# Interface replacements in an antibody Fv designed against an iron chaperone

The target was an iron chaperone from Lactobacillaceae.

Target sequence: MNAEILEYIDNISNAENRKKFKSIIDWTMTNYPKLDMRMAWNQPTFTDHGTFIVSYKSTIDHISVTSEVYTIQKFTKEIRNSGYKYGKMTYQIPYSENFDSKLLQTLIDFNISDKRDTTRFWRKNSDA

Starting Fv, numbered sequentially along each chain: VH: EVQLVQSGAEVKKPGESLKISCKGSGYSFTFYNMHWVRQAPGQRLEWMGSINTGNGKPAYNQKFKDRFVFSLDTSVSTAYLQISSLKAEDTAVYYCARDDFRGLDYWGQGTTVTVSS VL: DIQMTQSPSSVSASVGDRVTITCSASQGIDDFLNWYQQKPGKAPKLLIYHADELESGVPSRFSGSGSGTDFTLTISSLQPEDFATYYCQYHDFKPVTFGGGTKLEIK

This is the structural model for those sequences.
């Protein structure tokens, strides 16, 4: 695990929140060992061959999961069924809940497959 | 409706301090980082830096790291820019802007600061 | 830091004209280039992100192109409300920089 990512996790002051945030990072690394992990926007970010896959932010009350507009729109029903609030590129997982690993897997698997030939960091809207 | 509403205009003397507020509404404040952008009269836009709204960690343009402090109160969805030891060259409009990872998609209305003796 | 150079610094044109504004980066930035419109006394407005993607609600007469170091904003048929200053911006995970601006005046 990258030293900057470890520092990000260590700076989460609430011990239970720190443990839960670390668990989603560990889950991502374990299930997707070929993704590259880096710091972007001052938050842990996962890429595949240089293209954006998923990013995570810790707040006081929740973990924000960031994807792309296209991916959030495509899986809006699944996000709603998990009970999560969401926006243009992000949905939130309350620290009071366990994260829905099936939803997260669905979003990550889709981005990896759909973007396997992508050379740009961000998806183009024309690819929608 | 996403809105960023900034505090009102300030007229100050050199050596004084001020604190500009930027209140976000219509969205989850901590989803998106906040940027501060300065524009002196008749001049270009100048990026001052940003703050991670999840943990309050700022990133400053090197030019602005000494007298300029970014902070947050996430309980009221508000970002702050504090300027100390004001100088005449700090006369400008100061904008806050939301970062949606692709660009600065929503901007505050701007806060005009005038520093004169 | 990446430097953004805009050209021209100002341009005067008539309603209906095709206007082209350019922006050059000091090093390759892929498509991490945005365009903003700023009218006098107002905050900037995001027009184009990722070099060529229109922000929601932006008229189709605006278009962007380019990648790497050289980028272009085009207004295909200038309207009176397009009188403004236009800024390019480098934006990704490194420090943000703005171009110097291009003031577009309507004759």
């Amino acid at each position: 695990m990258n030293a900057e990512i470890l520092e990000y996790i260590d700076n989460i002051s609430n011990a239970e929140n720190r443990k839960k945030f670390k668990s989603i990072i560990d889950w991502t690394m374990t299930n997707y060992p070929k993704l590259d992990m880096r710091m972007a926007w001052n938050q842990p970010t996962f890429t595949d061959h240089g293209t954006f896959i998923v990013s995570y932010k810790s707040t006081i009350d929740h973990i924000s999961v960031t994807s792309e507009v296209y991916t959030i729109q495509k899986f809006t029903k699944e996000i709603r069924n998990s009970g999560y609030k969401y926006g243009k590129m992000t949905y939130q997982i309350p620290y009071s809940e366990n994260f829905d690993s099936k939803l997260l897997q669905t979003l990550i698997d889709f981005n990896i497959s759909d973007k396997r030939d992508t050379t740009r960091f961000w998806r183009k809207n024309s690819d929608a | 409706e996403v809105q960023l509403v900034q505090s009102g205009a300030e007229v100050k003397k050199p050596g004084e301090s001020l604190k500009i507020s930027c209140k976000g509404s219509g969205y989850s404040f901590t989803f998106y980082n906040m940027h501060w952008v300065r524009q002196a009269p008749g001049q270009r836009l100048e990026w001052m830096g940003s703050i991670n709204t999840g943990n309050g960690k700022p990133a400053y343009n090197q030019k602005f790291k000494d007298r300029f402090v970014f902070s947050l109160d996430t309980s009221v969805s508000t970002a702050y820019l504090q300027i100390s030891s004001l100088k005449a060259e700090d006369t400008a409009v100061y904008y806050c802007a939301r970062d949606d990872f692709r660009g600065l998609d929503y901007w505050g209305q701007g806060t005009t600061v005038t520093v004169s003796s | 830091d990446i430097q953004m150079t805009q050209s021209p610094s100002s341009v005067s044109a008539s309603v209906g004209d095709r206007v082209t504004i350019t922006c050059s980066a000091s090093q390759g930035i892929d498509d991490f280039l945005n365009w903003y419109q700023q009218k006098p006394g107002k905050a900037p407005k995001l027009l184009i992100y990722h070099a060529d993607e229109l922000e929601s609600g932006v008229p189709s007469r605006f278009s962007g192109s380019g990648s790497g170091t050289d980028f272009t904003l085009t207004i295909s048929s200038l309207q009176p409300e397009d009188f403004a200053t236009y800024y390019c911006q480098y934006h990704d995970f490194k420090p943000v920089t703005f171009g110097g601006g291009t003031k577009l005046e309507i004759k």

All structures were predicted, and each reported effect rests on a computed assessment of the interface rather than a measurement.

## The VL side of the interface

The first mutant carried VL D31→N in CDR-L1, and scoring suggested poorer binding than for the starting design. The aspartate had only grazed target R120 and K124, and the asparagine retained a marginal contact with R120. The two side chains are similar in size, so the likely cost was the loss of a negative charge near these basic residues. A salt bridge appeared between VL D52 and target R120, but the starting design remained the running best.

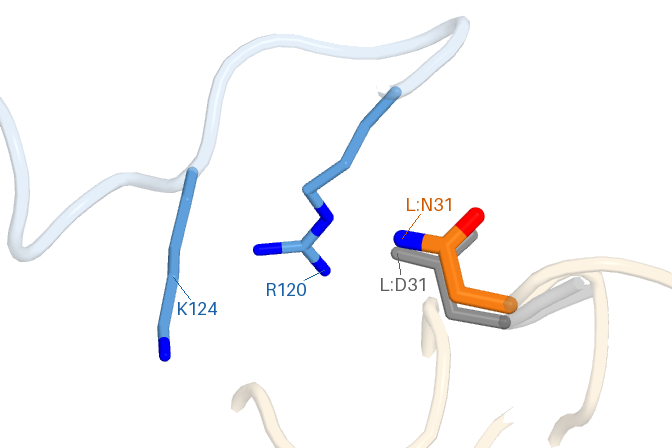
VL D31→N beside target R120 and K124, with the old side chain in gray, the new one in orange and target residues in blue. Dashes in these pictures mark polar contacts in a single prediction; a bond that most other predictions lack is treated as absent in the text.

The binder bearing the framework replacement VL Y49→Q was predicted to bind better than the running best. The tyrosine had hydrogen-bonded to target N125, whereas the glutamine had no consistent partner on the target. Elsewhere, VH F101 gained a backbone hydrogen bond to target W41, and VH R102 left target M89 and the like-charged K88 to rest against W122, which lost its contact with VL F32. The benefit may therefore have been indirect, with the smaller side chain letting CDR-H3 settle more favorably. The replacement was carried forward.

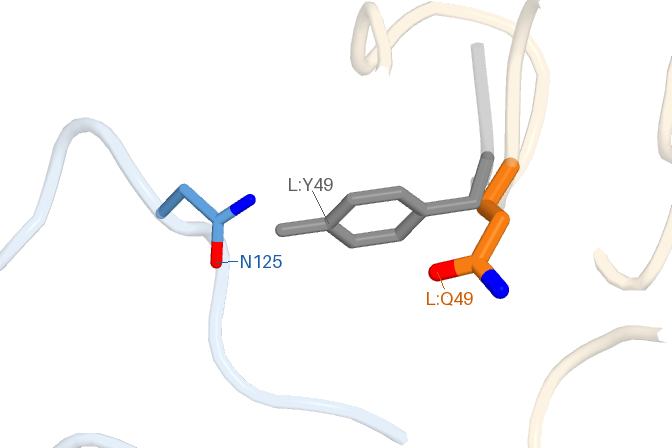
VL Y49→Q shown with target N125.

Predicted affinity for the VL F93→H mutant, in CDR-L3, fell sharply. The phenylalanine had lain against target R38, A40, W41 and F121, and the histidine kept only the A40 contact. A smaller, more polar ring probably covered this largely nonpolar patch poorly, and a new salt bridge from VL D92 to target R38 did not compensate. Phenylalanine was retained.

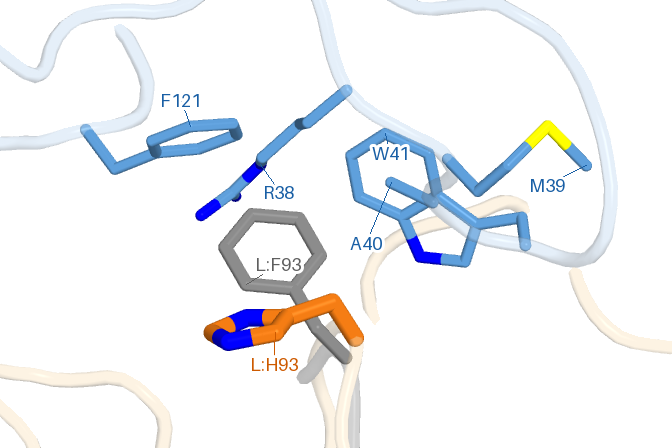
VL F93→H among target R38, A40, W41 and F121.

## CDR-H1 and CDR-H2 around target K57

Scoring VH T30→F, in CDR-H1, suggested essentially unchanged binding. The hydrogen bond to target K57 came from the binder's backbone and survived the replacement, while the ring added contacts with target T59 and H62. The extra packing brought no evident advantage, which suggested that the backbone interaction mattered more here. The running best kept its threonine.

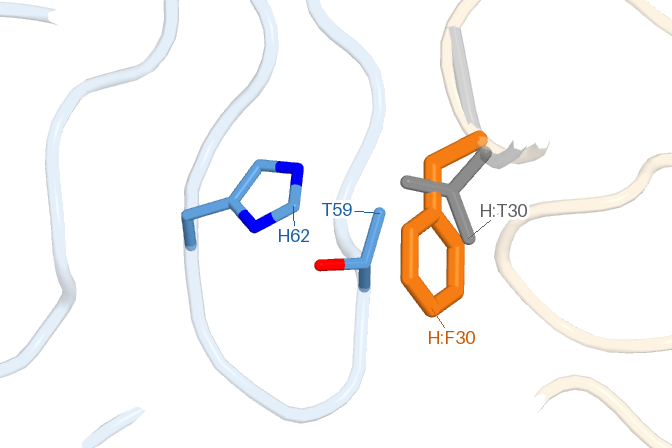
VH T30→F next to target T59 and H62.

With VH N52→D in CDR-H2, the binder was expected to hold the target less well than the running best. The asparagine had hydrogen-bonded to the backbone of target N42, whereas the aspartate lay against target K57 and formed a salt bridge with it. Hydrogen bonds from VH T30 and T53 to that lysine disappeared, as did the bond from VH N33 to the target W41 backbone. The new charge pair appeared to disrupt a more valuable network, despite gains that included a backbone bond between VH G54 and target I60. The mutant was set aside.

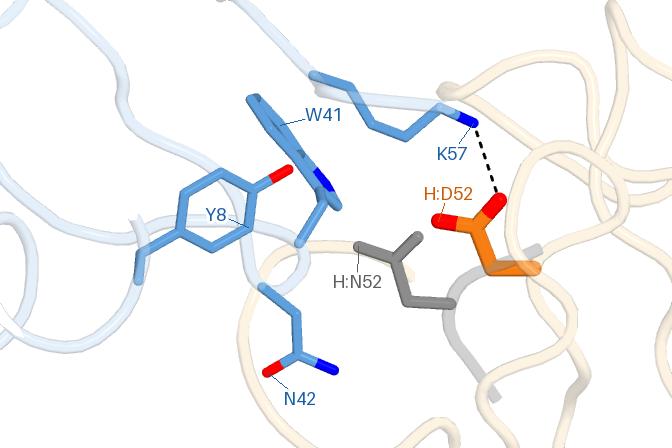
VH N52→D with target W41, N42 and K57.

Predicted affinity for the CDR-H1 mutant VH Y32→R dropped steeply. The tyrosine had made only glancing contact with target K57, K88 and M89. The mutant could not be placed reliably on the target, so no new contacts were available to explain the result. Repulsion between the arginine and the nearby target lysines was one possible cause, and loss of the ring's support for the loop was another. Tyrosine stayed.

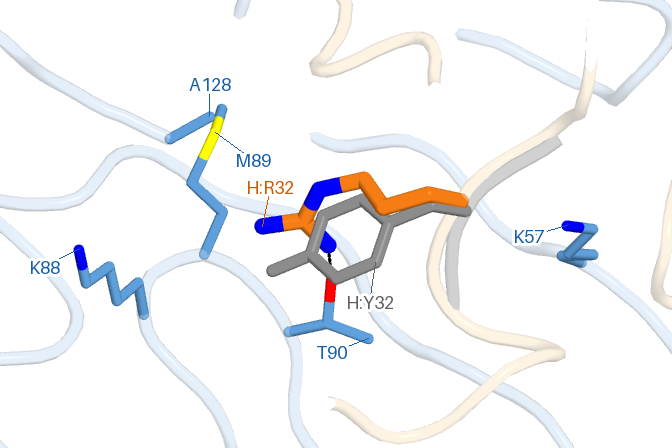
VH Y32→R shown with target K57, K88, M89 and T90.

Scoring the neighboring replacement VH F31→L pointed to weaker binding. The phenylalanine had spanned target Y86, G87, T90 and Q92, while the leucine reached only T90 and Q92. Leucine presumably covered less surface without offering any polar group in return. VH S28 gained a hydrogen bond to target Q92, but the replacement was not kept.

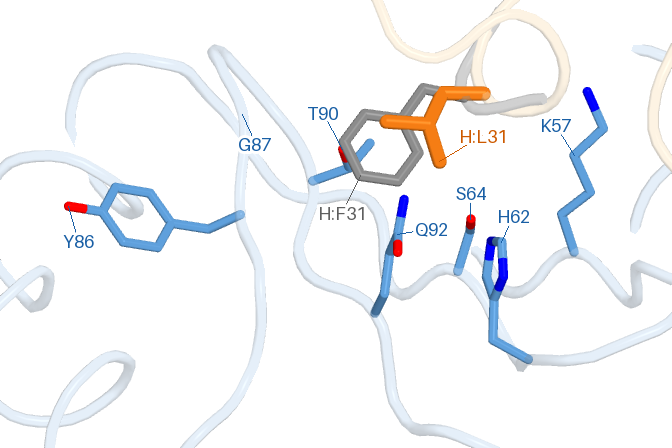
VH F31→L facing target Y86, G87, T90 and Q92.

## The loops facing target W41, R120 and W122

The binder bearing VL H91→K, in CDR-L3, was predicted to stick to the target better than the running best. Histidine and lysine each merely brushed target W41, so the contacts did not explain the improvement. This mutant became the running best, now containing VL Y49→Q + VL H91→K.

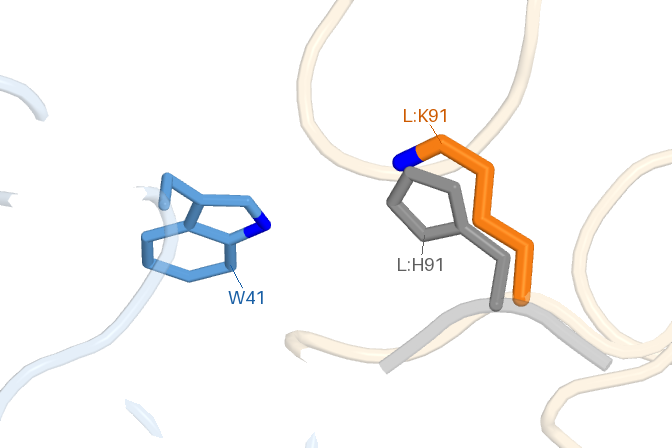
VL H91→K near target W41.

VL D31→N was then tested on this new background, and predicted affinity went down by a large margin. In the running best, the aspartate now lay against target R120 and formed a salt bridge with it, whereas the neutral asparagine scarcely reached that residue. The loss of a direct charge pair may explain why the penalty was greater than in the starting design. A new backbone hydrogen bond between VL F93 and target W41 did not offset it, and aspartate was retained.

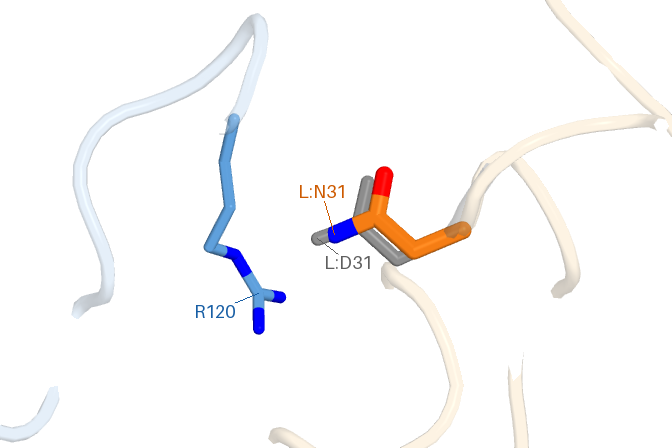
VL D31→N beside target R120.

Scoring VH R102→V, in CDR-H3, suggested poorer binding. Valine preserved the contact with target W122 but could not reproduce the arginine's hydrogen bond to target N125. Target R120 also lost its backbone hydrogen bond from VL H50 and its salt bridge with VL D52. The long, polar arginine may thus have helped to hold the target's C-terminal segment against both chains. The running best was unchanged.

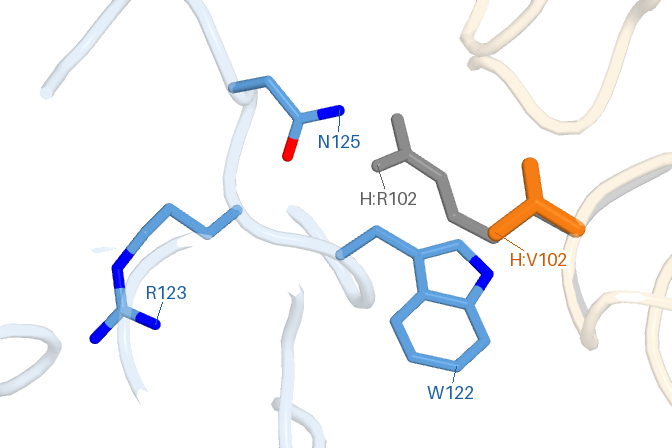
VH R102→V with target W122, R123 and N125.

## CDR-H2 beside target N42

The binder bearing VH K57→S was modelled as binding far more weakly than the running best. Both side chains made only slight contact with target N42, although VH F31 lost its packing against target Y86 in the mutant. These small differences did not account for so large an effect. Lysine was kept.

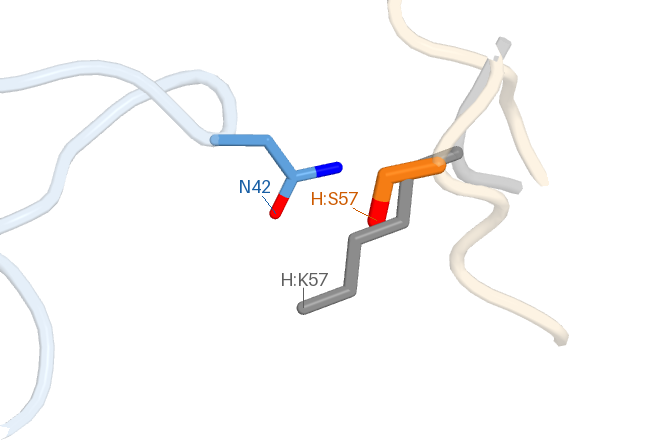
VH K57→S near target N42.

Predicted affinity for the VH N52→T mutant decreased greatly. The asparagine had rested against target N42 and hydrogen-bonded to its backbone, while the threonine contacted target K57 instead. As with aspartate at this position, the bond from VH N33 to the target W41 backbone was lost. Because a charged and a neutral replacement shared this defect, the asparagine amide seemed particularly suited to aligning the binder with the W41–N42 loop. The replacement was discarded.

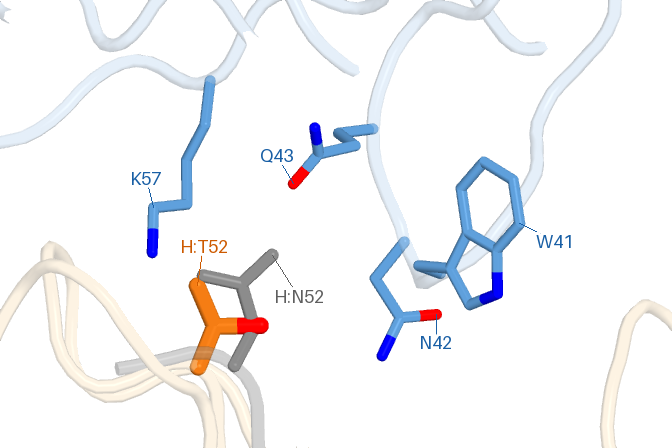
VH N52→T among target W41, N42, Q43 and K57.

## The surfaces around target R120 and T90

Scoring VL D31→W, in CDR-L1, suggested much poorer binding. The aspartate had been paired with target R120, and the mutant's modelled complex was too uncertain for contacts to be assigned. Tryptophan's bulk may have contributed, but loss of the negative charge was the feature it shared with asparagine at this position. Aspartate again stayed.

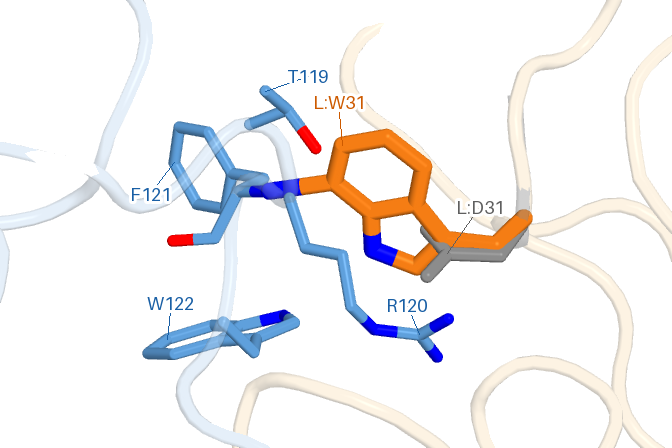
VL D31→W shown with target T119, R120, F121 and W122.

With VH F31→D in CDR-H1, the binder was predicted to hold the target better than the running best. The phenylalanine had covered target Y86, G87, T90 and Q92. The aspartate remained against T90 and formed hydrogen bonds with target H62, S64, T90 and Q92. Its neighbors also engaged, with VH S28 bonding to target Q92 and VH Y32 to target T90 and the M89 backbone.

Comparison with leucine suggested that this polar surface rewarded a smaller side chain when hydrogen bonds took the place of the lost packing. VH F31→D was added to the running best.

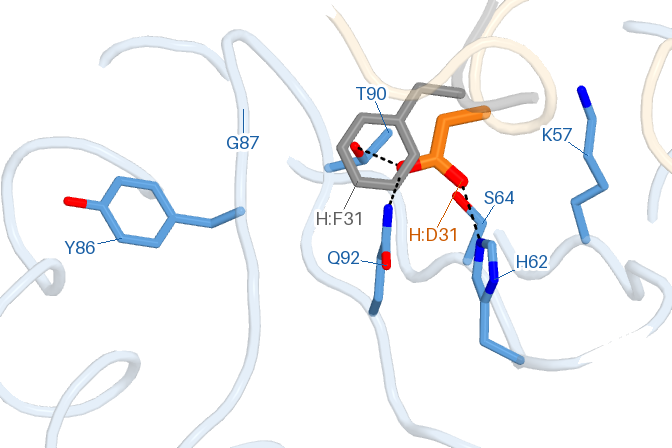
VH F31→D facing target H62, S64, Y86, T90 and Q92.

Predicted affinity for the CDR-L2 mutant VL D52→T stayed about the same. The aspartate had formed salt bridges with target R120 and K124, while the threonine made no persistent contact. Those bridges may have contributed little net energy, as is common for solvent-exposed charge pairs, or new packing between VH N52 and target N42 may have balanced their loss. The replacement was not adopted.

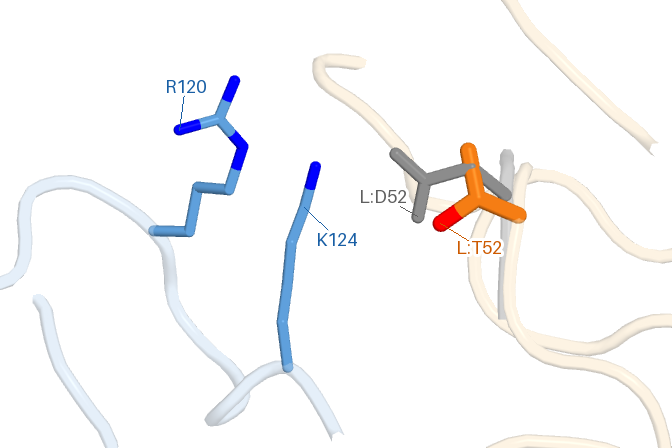
VL D52→T beside target R120 and K124.

## The interface as a whole

The best design carried VH F31→D + VL Y49→Q + VL H91→K. It was predicted to bind far better than the starting Fv, and its interface was modelled with confidence.

Final Fv: VH: EVQLVQSGAEVKKPGESLKISCKGSGYSFTDYNMHWVRQAPGQRLEWMGSINTGNGKPAYNQKFKDRFVFSLDTSVSTAYLQISSLKAEDTAVYYCARDDFRGLDYWGQGTTVTVSS VL: DIQMTQSPSSVSASVGDRVTITCSASQGIDDFLNWYQQKPGKAPKLLIQHADELESGVPSRFSGSGSGTDFTLTISSLQPEDFATYYCQYKDFKPVTFGGGTKLEIK

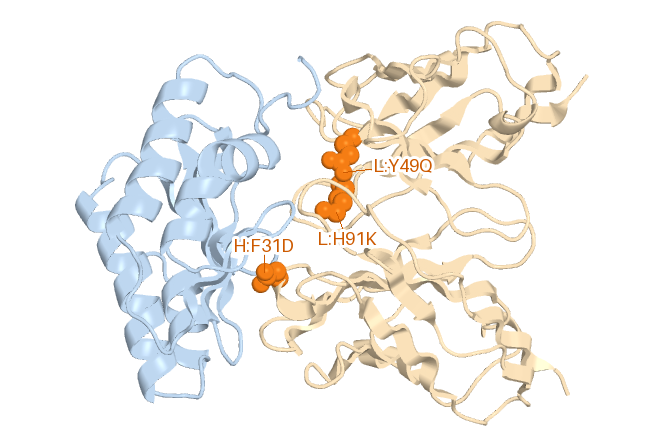
The final complex, with the target in pale blue, the binder in pale orange and side chains that differ from the start as orange spheres.

The predictions favored a short, acidic hydrogen-bond acceptor at VH 31, facing target H62, S64, T90 and Q92, and a hydrophobic ring at VL 93, against target R38, A40, W41 and F121. They also favored asparagine at VH 52 for the target N42 backbone, aspartate at VL 31 for target R120, and arginine over valine at VH 102. Glutamine at VL 49 and lysines at VL 91 and VH 57 were preferred despite little direct contact. In the final model, VH F101 lay against target W41, M89 and W122, and VH D100, VH D105 and VL E55 paired with target K88, although these binder positions were never varied.

VH 30 and VL 52 each tolerated the replacement tried. The changes to avoid, according to the predictions, were removing the charge at VL 31, introducing arginine at VH 32 near the target's lysines, disturbing the hydrogen bonds around VH 52, and giving up aromatic packing at VH 31 or VL 93 without gaining direct hydrogen bonds in return.